# Shaping a minibinder for a Devosia cupin protein

The target is a cupin type-2 domain-containing protein from an unclassified Devosia, possibly just one domain of it. Its binding site is a largely helical surface that mixes hydrophobic and polar residues, bordered by loops and a short stretch of strand.

Target sequence: MAPFPRAIVSFPTTPPNGKTARGDDVRVQVRSAETAGRMGAWTAVIAPGTGPSWHTHSRETELFSVISGSFRFWCGTDSWTAGPGSVIVLPPHILHQWVNIGTEPGELFAMVTPGGFEQMFIDFRTIGEVSDADVLAIESGLGVTDGPAPAGAPSDPTG

Starting sequence of the 88-residue helical binder: SRRDEFDSLRAFLRAFRVNPEKSGDFFLKIAREHNESGDDPNSPLSEFIQAATRAYVLLLKARKSGDPEAIEAILDAVSSLADELAEQ

Co-folded model of the target and the binder:
Amino acid sequence: MAPFPRAIVSFPTTPPNGKTARGDDVRVQVRSAETAGRMGAWTAVIAPGTGPSWHTHSRETELFSVISGSFRFWCGTDSWTAGPGSVIVLPPHILHQWVNIGTEPGELFAMVTPGGFEQMFIDFRTIGEVSDADVLAIESGLGVTDGPAPAGAPSDPTG
Amino acid sequence: SRRDEFDSLRAFLRAFRVNPEKSGDFFLKIAREHNESGDDPNSPLSEFIQAATRAYVLLLKARKSGDPEAIEAILDAVSSLADELAEQ
Repeated sequence: MAPFPRAIVSFPTTPPNGKTARGDDVRVQVRSAETAGRMGAWTAVIAPGTGPSWHTHSRETELFSVISGSFRFWCGTDSWTAGPGSVIVLPPHILHQWVNIGTEPGELFAMVTPGGFEQMFIDFRTIGEVSDADVLAIESGLGVTDGPAPAGAPSDPTG
Repeated sequence: SRRDEFDSLRAFLRAFRVNPEKSGDFFLKIAREHNESGDDPNSPLSEFIQAATRAYVLLLKARKSGDPEAIEAILDAVSSLADELAEQ
């Protein structure tokens, strides 16, 4: 694994440089190239009641930390409510989802290892408005696959 | 085979000129099949799919701006990369 020669620093005052397909602002703070492929990292402000559909990553382990707000995470048939300071690690190839279960915008920090997935947020900002088909194509090219909620997963945040 | 998958992705990118809306569907099919197979994420095919995704983003932007020379340059670069990776 190649070294990288200097510390990487990103401050919360940096303007957002990415977005989700839903339009949430994303601040990509660590790019894969800066870490010689070891990781990527970002923060995102998530509107109440929103989050991604169920999906898997084919390559990345994904770590989340809740900066503010209250989130529900699912991985397979397991689920947890997570407030500020919580850390959740989602393995590759396992269906997962999360949602802001609060009534205010919440903020997440996220990291992937290896790096690469964070580029998606830059891509969506770069292109602007894209069709749902284009979103799926870009996500799939980055190793993301949508799927149905697993049998036995708790529905909506009730628990 | 690996060679066949590179040829398919190359054909998808060439089809972008004719029908960009259908190109997304075709790319999605190939990328999804690769992701579901559990293939080595560091393989030459995985590297090509990542590069092809980069190219697809740039092709969408070039089409919105009406820049056919950029489209041709991107397609040529991706084809050259596919040739390099298929030989590894």

All structures and outcomes here are computed rather than measured. Each design makes one or more swaps in the template, meaning the best binder so far, and is compared with it. Swapped positions always belong to the binder, and residues numbered above 88 always belong to the target.

## 1. Positions 31, 32 and 41

The swaps are A to E at position 31, R to M at 32 and P to N at 41. In binder helix 2, A31 rests on target S140 and R32 grazes it, while the loop residue P41 meets target R59. Do these swaps give better predicted affinity than the starting template has?

No, far poorer. No reliable bound arrangement emerges. Glutamate may be too large for the alanine's place, but the three effects cannot be separated.

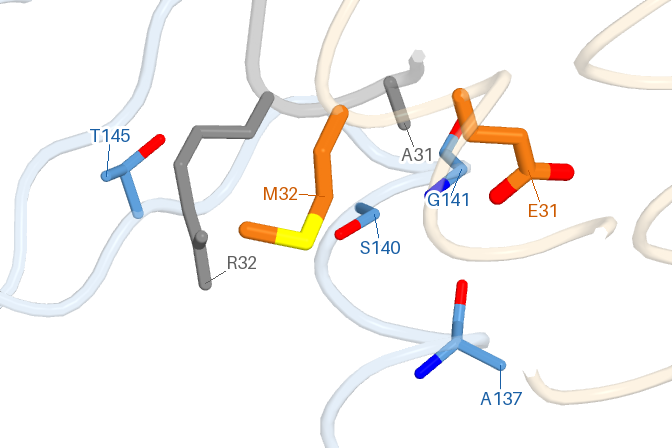
A to E at 31 and R to M at 32 near target S140 and G141, with old side chains gray, new ones orange and target residues blue. These views use one predicted model apiece and draw its polar contacts as dashes; the text follows the consensus of the predictions, so the two can differ.

## 2. Position 32

This design swaps R to Q at position 32, where arginine only brushes target S140. Is the variant predicted to bind more strongly?

Yes, it appears to, and it becomes the template. Q32 makes equally little contact, so contacts do not explain the gain. Removing a positive charge from the rim may help.

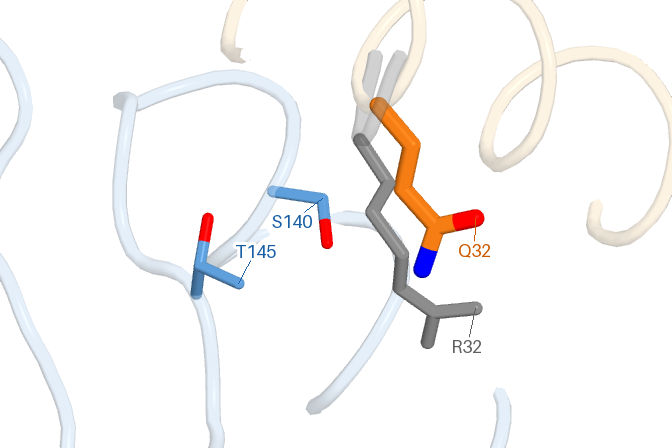
R to Q at 32, with target S140 and T145.

## 3. Positions 31, 35 and 53

The swaps are A to V at position 31, N to Q at 35 and T to E at 53. A31 sits against target S140, whose backbone hydrogen-bonds with binder N35. T53, in helix 3, bonds to the backbone of target G141. Does this set improve or worsen predicted binding?

It worsens it greatly, leaving no dependable model of the complex. Every replacement is larger, which probably suits such a close approach to the target's backbone poorly.

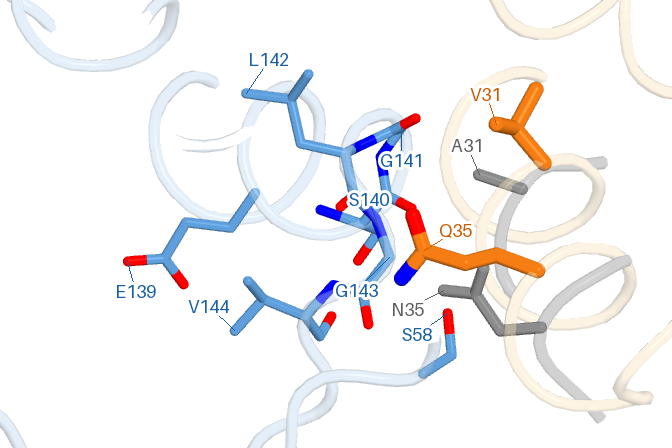
N to Q at 35 and A to V at 31, overlaid on the earlier pose near target S58, S140 and G143.

## 4. Positions 35, 60 and 61

This design swaps N to Q at position 35, L to M at 60 and K to R at 61. N35 bonds to the target's S140 backbone, while L60 and K61, in helix 3, lie against D134 and T126 respectively. Is the combination harmful or helpful to the modelled complex?

Very harmful. The binder cannot be placed with confidence. Each swap keeps its chemical class, which suggests that exact shape matters at one or more of these positions.

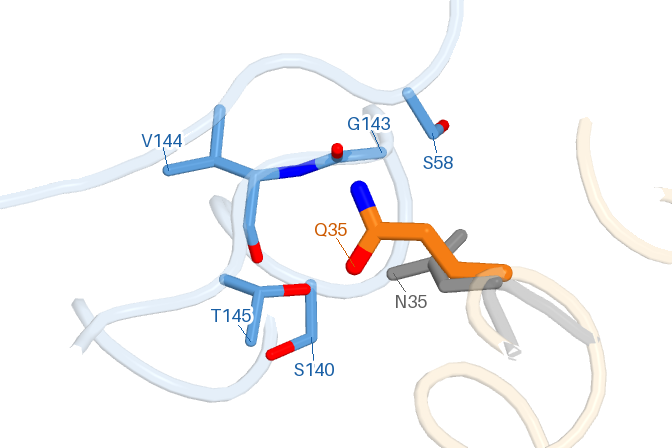
N to Q at 35, overlaid on the earlier pose beside target S58, S140 and G143.

## 5. Positions 49, 56 and 60

Helix 3 takes I to L at position 49, Y to Q at 56 and L to K at 60. I49 touches target G141, Y56 hydrogen-bonds to D134, and L60 rests against that aspartate. Does this give better predicted affinity than the template has?

No, much poorer, with no convincing pose. Lysine might seem a natural partner for D134, but giving up both a ring and a leucine may remove too much hydrophobic surface.

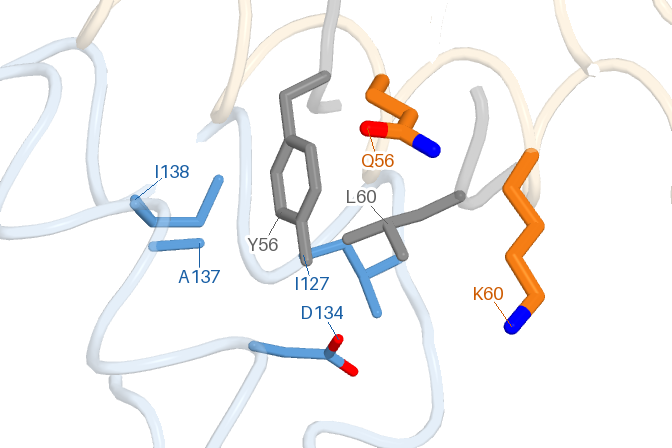
Y to Q at 56 and L to K at 60, with target I127, D134 and I138.

## 6. Position 49

The only swap is I to M at position 49, where isoleucine presses against target G141. Is this variant predicted to bind more strongly?

Yes, it appears stronger, and M49 is carried forward. Methionine only skims G141, so added contact is not the explanation. Its flexible, unbranched chain may let neighboring residues settle more comfortably.

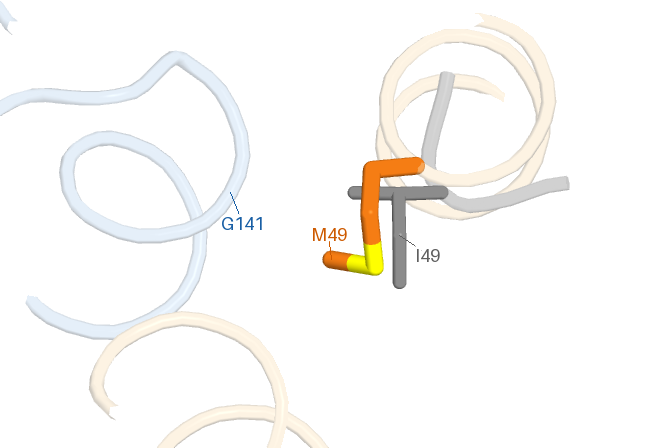
I to M at 49, beside target G141.

## 7. Position 60

This design swaps L to M at position 60, where leucine lies against target D134. Does that improve or worsen predicted binding?

It worsens it sharply. M60 hardly reaches D134. Elsewhere, binder L28 loses target A137 and binder T53 loses L142, although binder P41 and V57 pick up target R59 and T126. Leucine's branched shape probably helps seat the whole helix, and this swap may have contributed to the outcome of design 4.

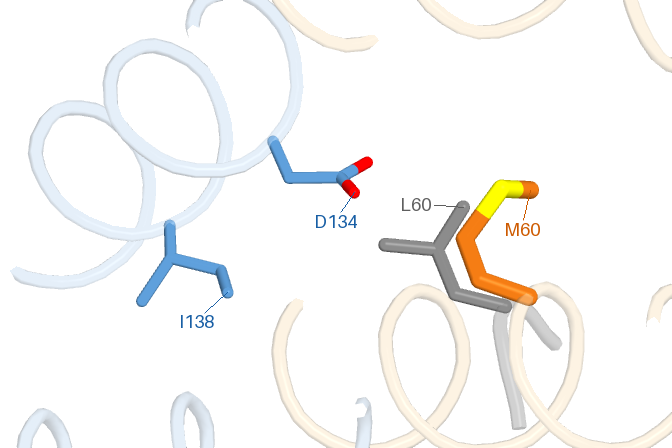
L to M at 60, with target D134 and I138.

## 8. Positions 27, 31 and 60

The swaps are F to Y at position 27, A to Q at 31 and L to P at 60. F27, in helix 2, covers target A137 and G141, A31 meets S140, and L60 meets D134. Are they harmful or helpful to the predicted complex?

Strongly harmful, and no trustworthy pose remains. Proline tends to break helices, and the other swaps add polar bulk at close quarters. Any of them could be responsible.

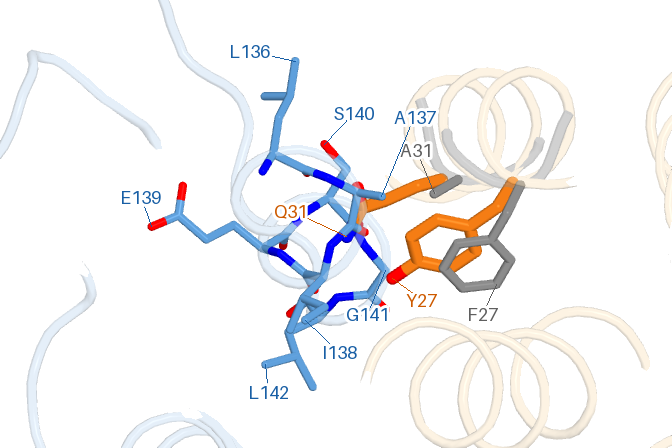
F to Y at 27 and A to Q at 31, overlaid on the earlier pose near target A137, S140 and G141.

## 9. Positions 28, 50 and 56

This design swaps L to M at position 28, Q to D at 50 and Y to M at 56. L28, in helix 2, contacts target L136 and A137. In helix 3, Q50 touches target R59, and Y56 bonds to D134 while covering A137 and I138. Is predicted affinity better than the template's?

No, far poorer. The binder finds no clear placement, so nothing supports a salt bridge from D50 to target R59. Losing the ring at 56 is one plausible cost.

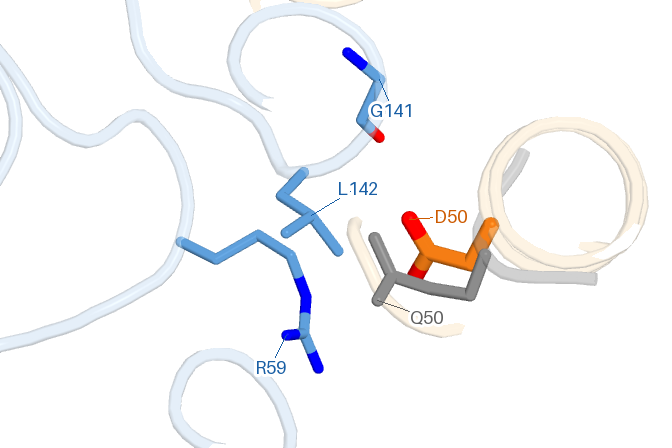
Q to D at 50, overlaid on the earlier pose with target R59, G141 and L142.

## 10. Positions 15, 54 and 56

The swaps are A to S at position 15, R to Q at 54 and Y to F at 56. A15, in helix 1, has no lasting target contact. R54 forms a salt bridge with target D123 and touches Q119, and Y56 bonds to D134. Is the variant predicted to bind more strongly?

No, it appears weaker. S15 stays out of contact. Q54 still touches Q119 but trades the salt bridge for a hydrogen bond, and F56 keeps its packing without the bond to D134. This template may have nothing to offset those two polar losses.

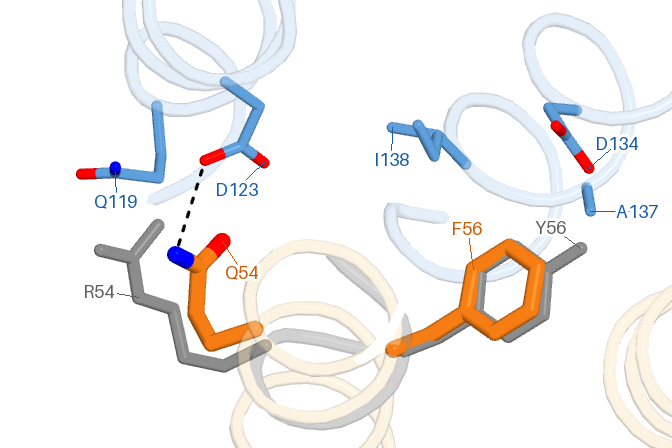
Y to F at 56 and R to Q at 54, with target Q119, D123 and D134.

## 11. Positions 28, 41 and 64

This design swaps L to M at position 28, P to M at 41 and K to R at 64. L28 contacts target L136 and A137, and P41 has no steady partner in this template. K64, in helix 3, touches I127 and bonds to the E129 backbone. Does predicted binding improve or worsen?

It worsens. Yet M28 keeps its partners, M41 reaches target R59 and P114, and R64 bonds to the I127 and E129 backbones and forms a salt bridge with D134. These contacts do not explain the decline, though losing proline could loosen the loop.

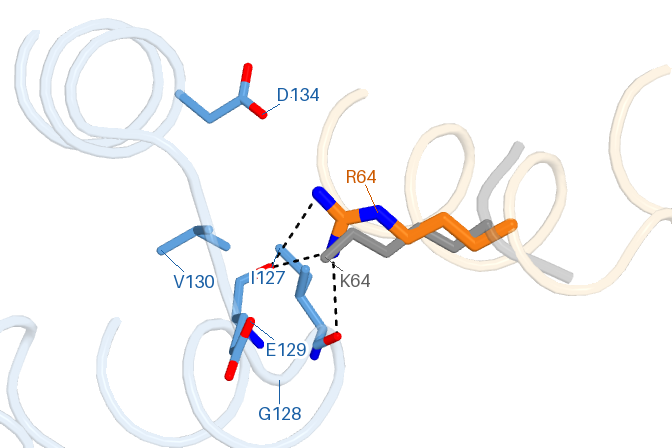
K to R at 64, with target I127, E129 and D134.

## 12. Position 32

The swap is Q to E at position 32, where glutamine grazes target S140. Is it harmful or helpful to the modelled complex?

Harmful. E32 keeps the same faint contact and nearly the same shape, which points to charge. With glutamine ahead of both arginine and glutamate, this rim position seems to prefer a neutral side chain.

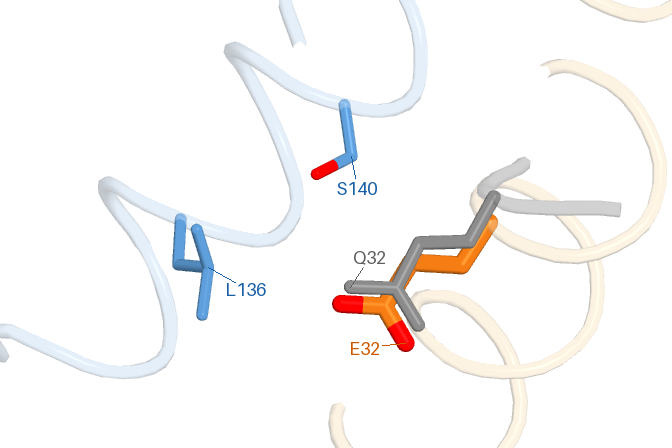
Q to E at 32, near target L136 and S140.

## 13. Positions 28, 50 and 54

The swaps are L to M at position 28, Q to A at 50 and R to L at 54. L28 lies on target L136 and A137, Q50 touches target R59, and R54 pairs with D123. Do they give better predicted affinity than the template has?

No, much poorer. The binder shifts, with L54 against target D123, I127 and I138, M28 keeping only A137, and A50 making little contact. Binder F27 leaves A137 and G141, and binder T53 loses its backbone bond. The new leucine may draw the helix toward a different hydrophobic spot at the expense of existing anchors.

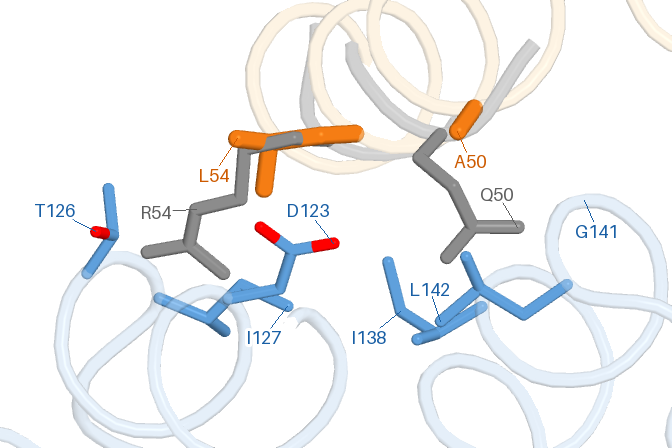
R to L at 54 and Q to A at 50 near target D123, I127 and L142, with the old binder overlaid on the new pose.

## 14. Positions 41, 57 and 60

This design swaps P to A at position 41, V to A at 57 and L to T at 60. P41 has no steady contact, V57 in helix 3 nestles among target D123, I127 and I138, and L60 meets D134. Is it predicted to bind more strongly?

No, it appears far weaker, and its placement is uncertain. Shrinking both 57 and 60 probably leaves the surface around the target's isoleucines poorly filled.

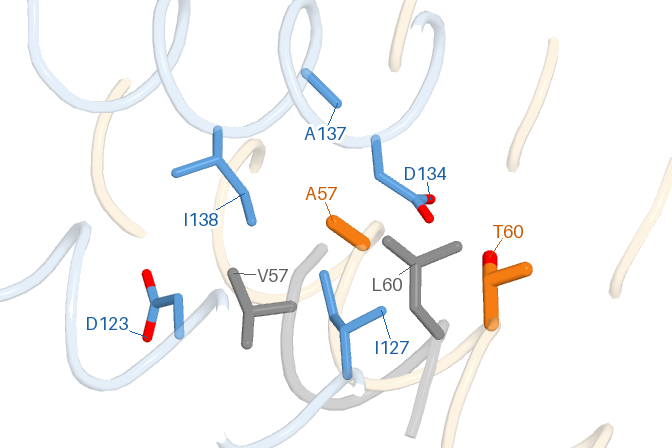
V to A at 57 and L to T at 60, with target I127, D134 and I138.

## 15. Positions 27, 28 and 54

The swaps are F to L at position 27, L to T at 28 and R to Q at 54. F27 covers target A137 and G141, L28 contacts L136 and A137, and R54 touches Q119 and pairs with D123. Does this improve or worsen predicted binding?

It improves it, and all three enter the template. L27 keeps only A137, T28 keeps only L136, and Q54 has no steady partner. Binder Q50 loosens from target R59, and binder T53 from I138. However, binder N35 gains a hydrogen bond to target S58, and the binder's P41 backbone gains one to target R59. Smaller side chains may let the binder settle toward that target loop, though no single swap can take the credit.

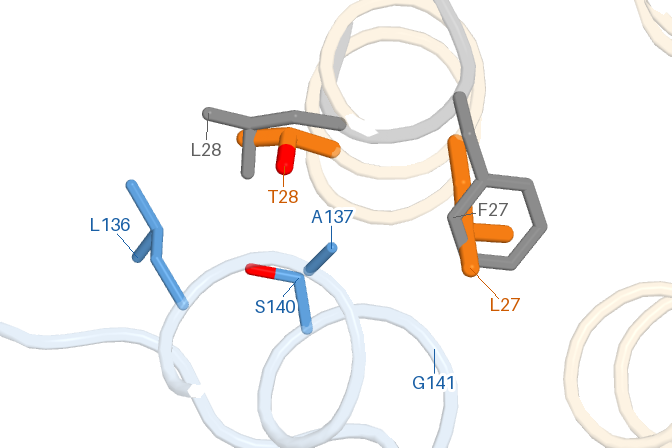
L to T at 28 and F to L at 27, with target L136, A137 and G141.

## 16. Positions 50, 56 and 73

This design swaps Q to F at position 50, Y to F at 56 and A to E at 73. Q50 now only brushes target R59, Y56 bonds to D134 and covers A137 and I138, and A73 in helix 4 has no lasting contact. Is the set harmful or helpful to the predicted complex?

Helpful, and it becomes the template. F50 lies against target G116, Q119 and L142, and binder Q54 now hydrogen-bonds to Q119 and D123. F56 keeps its packing but loses its bond, while E73 stays out of contact. The ring at 50 plausibly fills unused space, although its effect is not isolated.

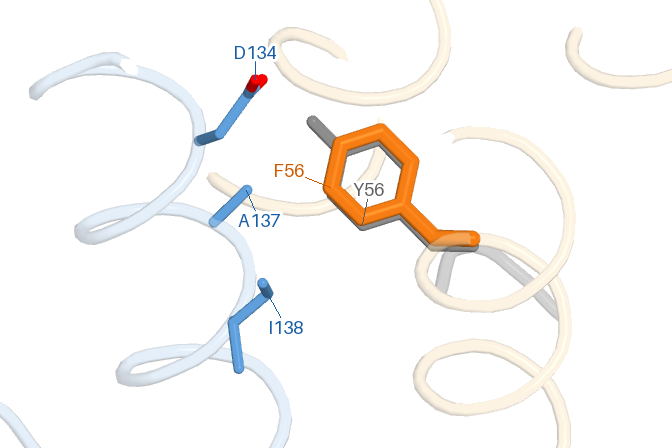
Y to F at 56, with target D134, A137 and I138.

## 17. Position 35

The swap is N to H at position 35. Asparagine hydrogen-bonds to target S58 and the S140 backbone, and touches G143. Is the variant predicted to bind more strongly?

No, it appears to bind more weakly. H35 keeps the S140 bond and adds one to the G143 backbone, and binder T53 regains I138, but the bond to target S58 disappears. The compact amide probably bridges the two serines better than a ring can.

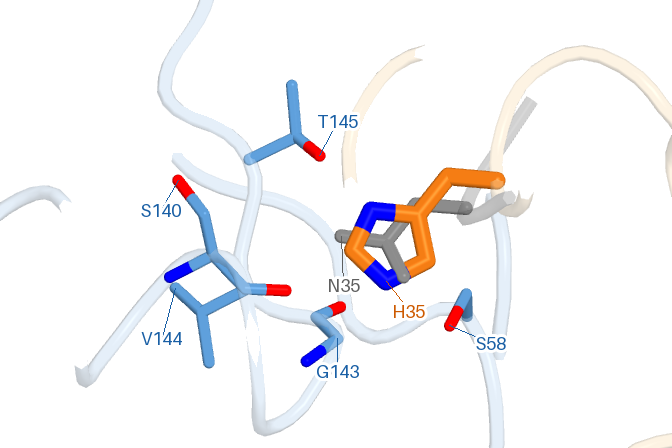
N to H at 35, with target S58, S140 and G143.

## 18. Positions 41, 50 and 61

The swaps are P to R at position 41, F to M at 50 and K to F at 61. P41 contacts target R59 and P114, F50 covers G116, Q119 and L142, and K61 touches T126. Do they improve or worsen predicted binding?

They worsen it greatly, so the template stays. R41 bonds to the backbone of target R59 but loses P114. M50 trades Q119 for target R59, binder Q54 also loses Q119, and F61 still meets T126. Likely costs include the lost hold on Q119 and the closeness of two positive arginines.

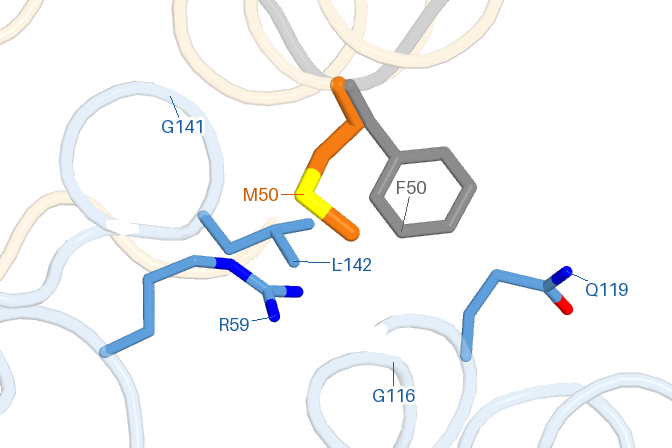
F to M at 50, with target R59, G116, Q119 and L142.

## What this target wants from a binder

Design 16 is the best overall, with a confidently modelled interface and far better predicted binding than the start. It carries F to L at 27, L to T at 28, R to Q at 32, I to M at 49, Q to F at 50, R to Q at 54, Y to F at 56 and A to E at 73.

Final sequence: SRRDEFDSLRAFLRAFRVNPEKSGDFLTKIAQEHNESGDDPNSPLSEFMFAATQAFVLLLKARKSGDPEAIEEILDAVSSLADELAEQ

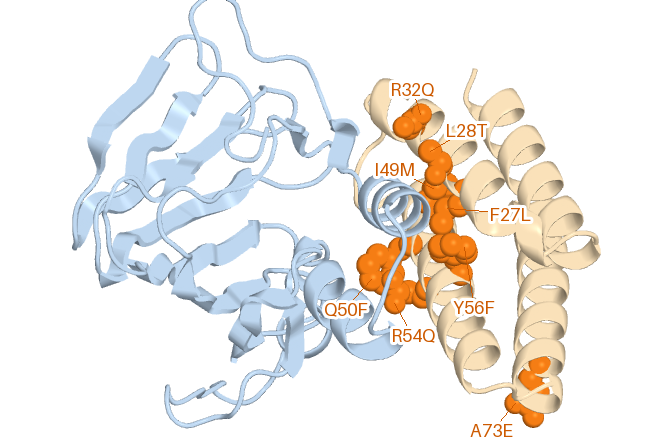
The final complex, with the target pale blue, the binder pale orange and side chains that differ from the start as orange spheres.

The predictions favor a closely fitted hydrophobic face on binder helix 3: a ring at 50 against target G116, Q119 and L142, another at 56 over A137 and I138, valine at 57 and leucine at 60. The case for leucine is the most direct, since even methionine there is very costly. Helix 2 does well with modest side chains at 27, 28 and 31. At the edges, single swaps support neutral glutamine at 32 and flexible methionine at 49.

The favored polar contacts run from binder N35 to target S58 and the S140 backbone, from binder T53 to the G141 backbone, and from the binder's P41 backbone to target R59. Binder Q54 engages Q119 and D123, while the lysines at 61 and 64 hold the stretch from T126 to E129.

The predictions argue against charge at 32 and histidine at 35. Less directly, grouped swaps warn against bulk at 31 or 53, smaller residues at 57 and 60, and replacing the proline at 41. They also favor overall fit above any one polar bond: binder Q54 and F56 give up a salt bridge and a hydrogen bond and appear in a poorer design, yet with different neighbors both belong to the best one.